A histidine, the only one in the sequence, lay in a loop at the binding site of BrxF, a P-loop-containing protein of the Clostridium BREX-3 system. It was flanked on one side by an arginine and a glutamate, while much of the remaining site was helical and rich in leucine. A 74-residue minibinder was varied against this surface. All structures and binding outcomes here came from computational prediction, and none was measured experimentally.

Target sequence: MTDAVAAAKSKRNKLIIVNTKKVAFEKAIAAIGLDCINLNLLLSEKLLEIPVSKRSRSVDSFIKDLIKSNNMNTLALSNYELLFLPELKQDPMRLFEDLSKERVILIVWEGRYENNSLYYAEPWHREYREYKDLDAIIVQGNI

Starting binder: GVRVKEVLGYIVLYSEDDEEVADRLLEKVEKLIEEGLPRSLSDVYVLSEDDVEFFVFDKEKNLPAIFAFNPEDQ

In the starting model, binder V2, E53, F55 and F57 lay along the target helix carrying N40, L41, S44, E45, L47 and L48, and binder E53 formed a salt bridge with target R55. Binder L63, P64 and I66 lay near target E81 and L82, and binder L41 and S42 reached target E127. Each variant was compared with the baseline, the best design up to that point. Replacements always refer to the binder.

## Variant 1: K61Y

Binder K61, in a loop, only grazed target N38 and N79. With K61Y, predicted affinity was much higher. The tyrosine rested against target N38 and L41, and its backbone hydrogen-bonded to target N40. Elsewhere, binder E49 gained contacts with target P51 and V52. The gain may therefore have reflected a better-seated binder as much as the ring itself. This variant became the baseline.

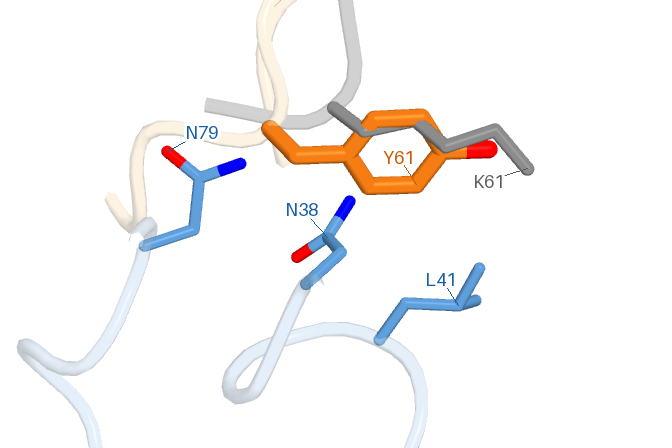
K61Y is shown with target N38, L41 and N79, with the old side chain in gray, the new one in orange and target residues in blue. The close-ups each come from a single predicted structure, whose polar contacts are dashed; some don't hold up in repeat predictions, and the text doesn't count them.

## Variant 2: I66Y

Binder I66, on the fourth strand, made light contact with target L82 and L85. I66Y produced a large predicted loss. The tyrosine left both leucines and merely brushed target R55. A bulky, partly polar ring may have fitted poorly here, although such slight contacts hardly explained the size of the effect.

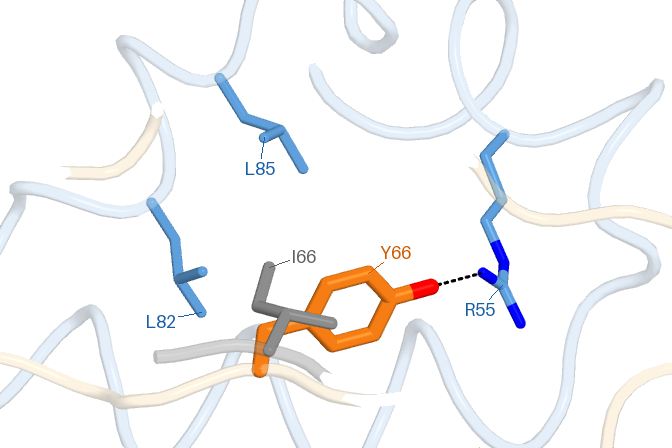
I66Y is shown with target R55, L82 and L85.

## Variant 3: S15T+F55V

Binder S15 skimmed target L48, while F55, on the third strand, lay against target S44, L47, L48 and L82. Predicted binding was greatly reduced, and the model could not place the binder reliably. Valine was probably too short to span this largely nonpolar patch, but the two replacements were not separated.

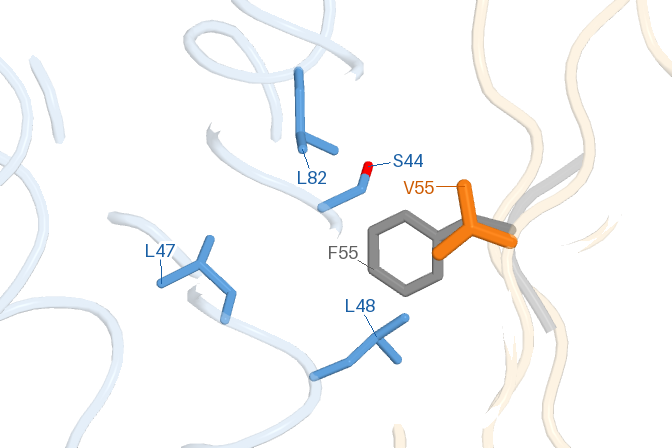
F55V is shown with target S44, L47, L48 and L82.

## Variant 4: L13K+L47P+P64V

Binder L13, on the second strand, loosely touched target L41, S44, E45 and L48. Binder L47 rested on target V52, and P64 had no persistent contact in this baseline. Together the replacements gave a predicted gain.

Binder K13 lay against target L41 and formed a salt bridge with target E45. Binder P47 only brushed target V52 and R55, and V64 stayed off the target. Binder S15, V46 and L63 gained contacts with target L48, E87 and N40, respectively, while binder L41 lost target F84, L85 and E127. The new charge pair was a plausible contributor, though not an isolated one. All three replacements entered the baseline.

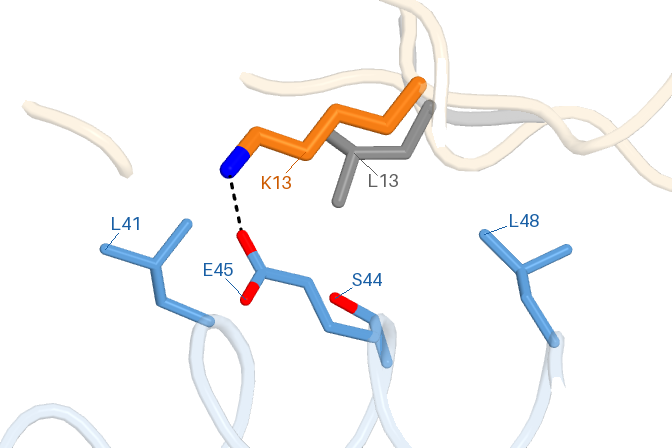
L13K is shown with target L41, S44, E45 and L48.

## Variant 5: E49L+L63A+I66T

Binder E49 lay against target P51 and V52 and hydrogen-bonded to the backbone of V52 and S53 and to the S53 side chain. Binder L63 contacted target N40 and L82, and I66 lightly touched target L82 and L85. Predicted affinity was far lower.

Binder L49, with no polar side-chain atoms, lost the hydrogen bonds and just grazed target S53. Binder A63 kept only target L82, and T66 made no lasting contact. Any of these losses could have contributed, and the baseline was retained.

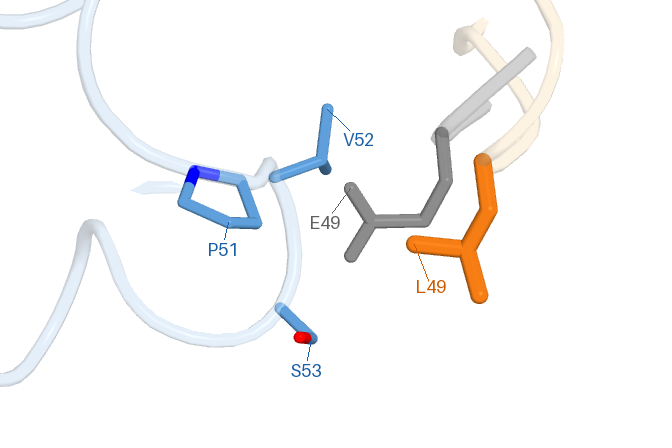
E49L is shown with target P51, V52 and S53.

## Variant 6: V2I+K13R+E49D

Binder V2 contacted target E45 and L48, K13 touched target L41 and paired with E45, and E49 engaged target P51 to S53. Predicted binding was essentially unchanged, so the baseline stayed.

Binder I2 kept the valine's partners. Binder R13 remained against target L41, trading the salt bridge for a hydrogen bond to that residue's backbone. Binder D49 preserved the hydrogen bonds with less packing, suggesting that a shorter carboxylate could do the same job.

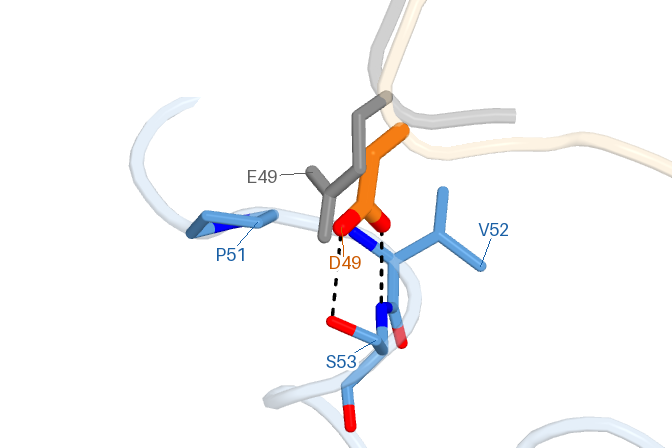
E49D is shown with target P51, V52 and S53.

## Variant 7: F55E+F57E

Binder F55 covered target S44, L47, L48 and L82, and its strand neighbor F57 contacted target N40 and L41. A large predicted loss followed, with no dependable bound arrangement. Burying carboxylates against leucines would cost them their hydration without supplying charged partners, which probably made this pair unsuitable.

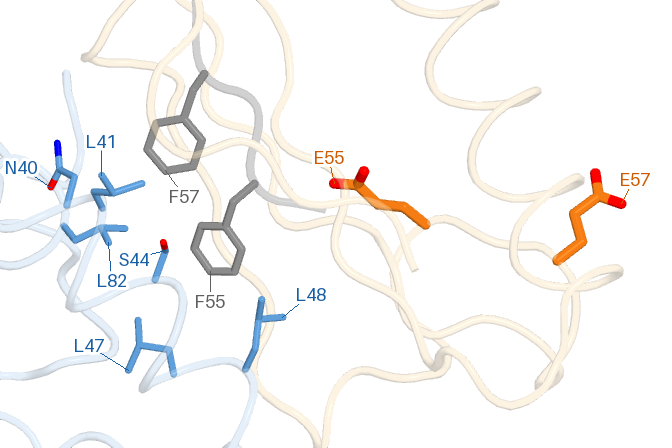
F55E+F57E, laid onto the earlier design's pose, is shown with target N40, L41, S44, L47, L48 and L82.

## Variant 8: L41Q+E49I+I66Y

Binder L41 rested against target E81, E49 hydrogen-bonded to target V52 and S53, and I66 skimmed target L82 and L85. Predicted affinity was much lower.

Binder Q41 contacted target L85 and hydrogen-bonded to target Y120 and, through its backbone, to E127. Binder I49 lost steady contact, and Y66 only grazed target L85. The glutamine's new bonds apparently could not offset the other changes, one of which, I66Y, had already been costly alone.

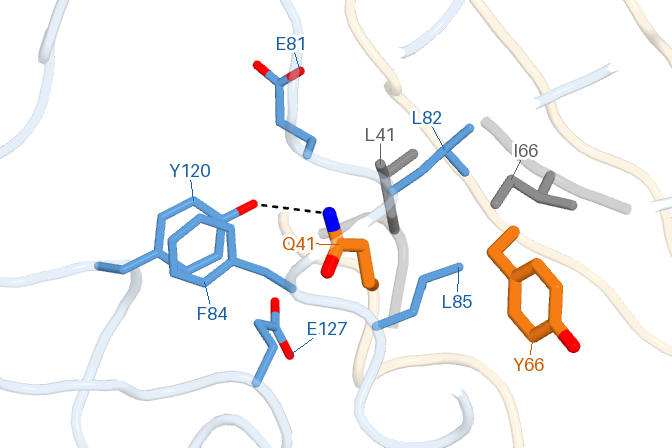
L41Q and I66Y are shown with target E81, L82, F84, L85, Y120 and E127.

## Variant 9: Y61K

Binder Y61 lay against target L41 and made a backbone hydrogen bond to target N38. Restoring lysine left predicted binding about the same. The backbone bond survived, the contact with target L41 disappeared, and binder F57 gained target S44. Despite the large effect in variant 1, the ring seemed dispensable in this later background. The baseline kept Y61.

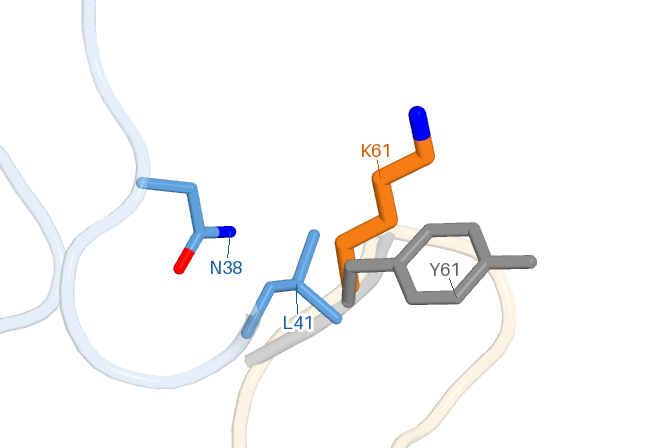
Y61K is shown with target N38 and L41.

## Variant 10: P47N

Binder P47, in a loop, made only glancing contact with target V52 and R55. P47N brought neither a predicted gain nor a loss and was not adopted. The asparagine rested against target V52, much as the original leucine had, suggesting that this position accepted quite different side chains.

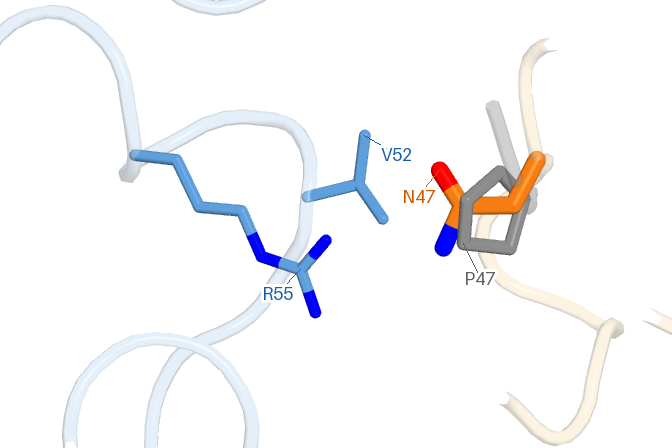
P47N is shown with target V52 and R55.

## Variant 11: Y14F+S48D+E49D

Binder Y14 brushed target L48, S48 brushed target V52, and E49 engaged target P51 to S53. Predicted affinity held roughly level, and the baseline stood. Binder F14 and D48 remained peripheral, and D49 again kept the hydrogen bonds to target V52 and S53. Those bonds appeared to matter more than the glutamate's extra length.

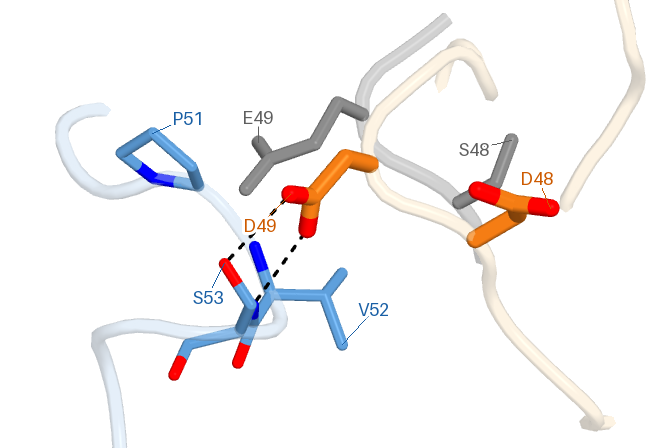
E49D and S48D are shown with target P51, V52 and S53.

## Variant 12: L41W+F57V

Binder L41 contacted target E81, and F57 lay on target N40 and L41. Predicted binding was sharply reduced. Binder W41 touched target E81 and L85, but V57 no longer held any target residue. Loss of the phenyl ring was a likely cause, although strain from the larger tryptophan could not be excluded.

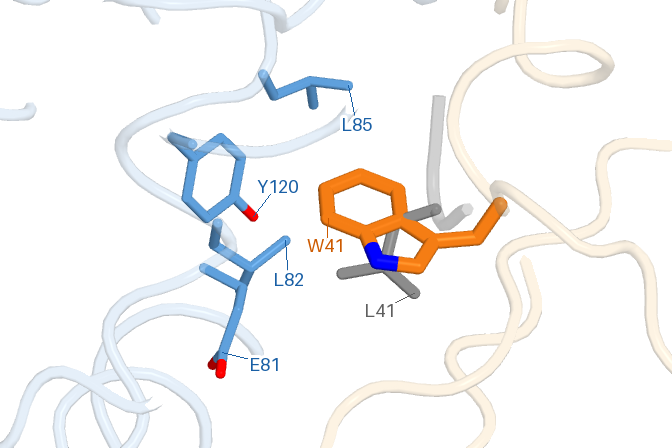
L41W is shown with target E81, L82, L85 and Y120.

## Variant 13: S42D

Binder S42, in a loop, hydrogen-bonded to target E127 and made a backbone hydrogen bond with target R126. Predicted affinity was lower with S42D. The aspartate lay against target H125 but lost both bonds and placed its negative charge near target E127. Repulsion between the carboxylates was the likely reason.

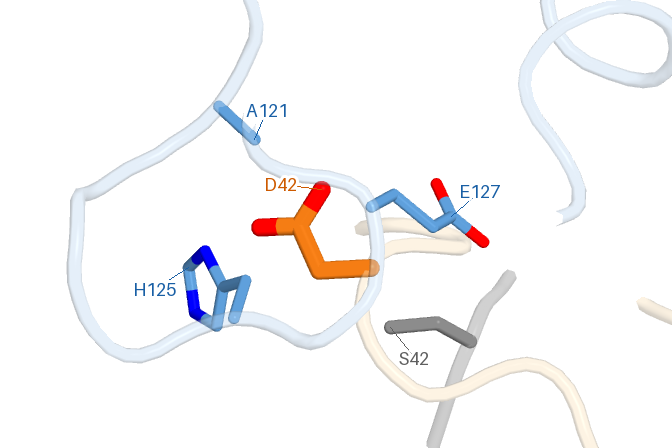
S42D, with the old binder laid onto the new pose, is shown with target A121, H125 and E127.

## Variant 14: Y14R+S15L+F57Y

Binder Y14 grazed target L48, S15 sat against the same leucine, and F57 contacted target N40 and L41. The combination caused a large predicted loss.

Binder Y57 kept the ring's contacts and added hydrogen bonds to target S44 and the N40 backbone. However, binder R14 and L15 had no stable partners, binder V2 lost target E45 and L48, and the salt bridge from binder K13 broke. The first two strands may have been displaced, so the tyrosine's own effect remained unknown.

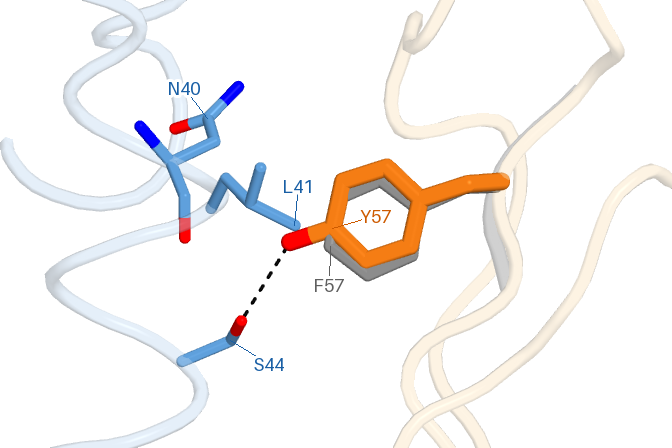
F57Y is shown with target N40, L41 and S44.

## Variant 15: F55S

Binder F55 bridged target S44, L47, L48 and L82. With F55S alone, predicted affinity was far lower. The serine only skimmed target S44 and L48, and binder S40 lost its hydrogen bond to target E127. Together with the valine and glutamate variants, this suggested that the patch needed a large hydrophobic side chain.

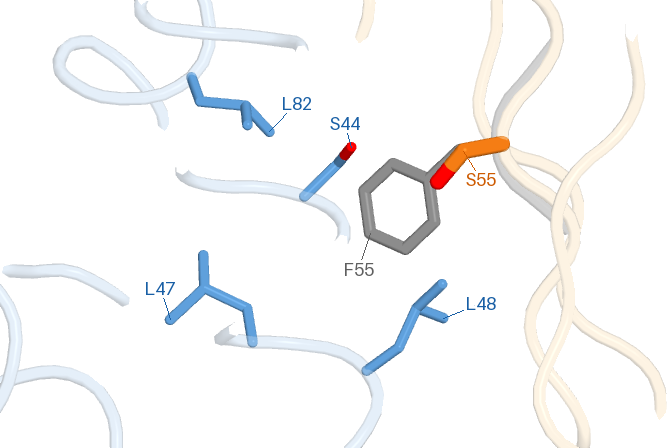
F55S is shown with target S44, L47, L48 and L82.

## Variant 16: I11T+V44G

Neither binder I11, on the second strand, nor V44, in a loop, consistently touched the target. Predicted binding was improved, and both replacements joined the baseline.

The new residues also stayed off the target. However, binder Y45 gained a hydrogen bond to target R55 and contact with L85, while binder V46 lost target E87. Glycine may have let the loop reposition Y45, but the same Y45 contacts had appeared in variants 12 and 14, so they did not fully explain the gain.

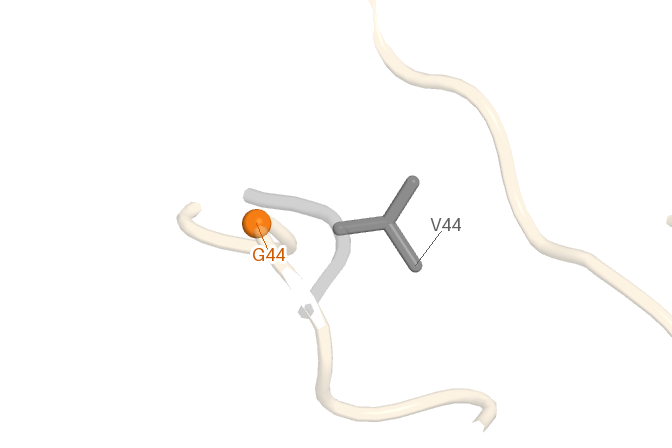
V44G is shown with no target residue close enough to be drawn.

## Variant 17: L63V

Binder L63, in a loop, lay against target N40 and L82. L63V gave a predicted loss. The valine retained both partners, but binder Y61 lost its backbone hydrogen bond to target N38, and new contacts with target K22, H125 and R126 evidently did not compensate. The shorter, branched side chain may have shifted the loop.

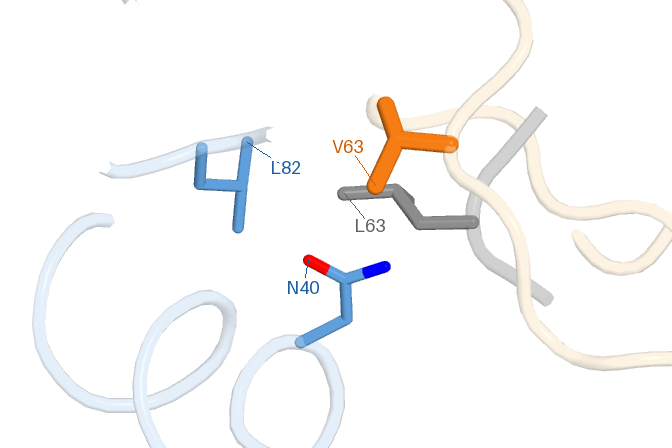
L63V is shown with target N40 and L82.

## The resulting design

Variant 16 was the best overall, carrying I11T+L13K+V44G+L47P+K61Y+P64V. Its predicted affinity was much higher than that of the starting design, and its interface was modelled with confidence.

Final binder: GVRVKEVLGYTVKYSEDDEEVADRLLEKVEKLIEEGLPRSLSDGYVPSEDDVEFFVFDKEYNLVAIFAFNPEDQ

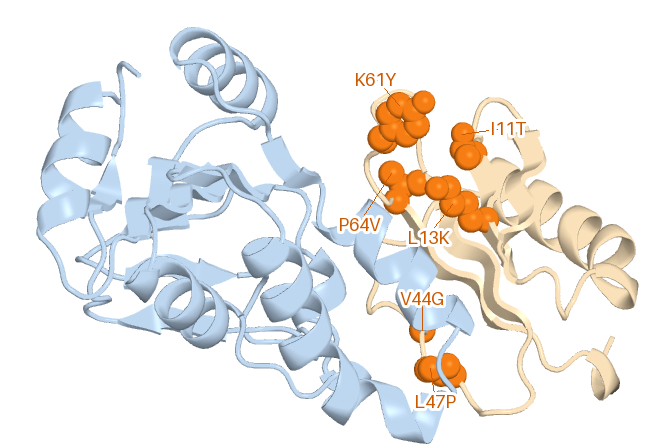
The whole final complex is shown with the target in pale blue, the binder in pale orange and side chains that differ from the start as orange spheres.

## What the predictions favored

The predictions favored a hydrophobic center, most clearly binder F55 over target S44, L47, L48 and L82. Beside it, they supported an aromatic ring at binder position 57 against target L41, though this was never tested alone, and leucine over valine at binder 63 against target N40 and L82. Isoleucine was preferred to tyrosine at binder 66.

Around this center, the predictions favored matched polar groups: glutamate or aspartate at binder 49 for target V52 and S53, lysine or arginine at binder 13 near target L41 and E45, and serine over aspartate at binder 42 beside target E127. The final model also paired binder R39 with target H125 and E127, and binder Y45 and E53 with target R55, although these positions were not varied. Binder positions 47 and 61 tolerated alternatives in the later baseline.

The predictions argued against small or charged residues on the leucine patch and an acid facing target E127. Less certainly, they disfavored nonpolar side chains at binder 49 and the combined enlargement of binder 14 and 15.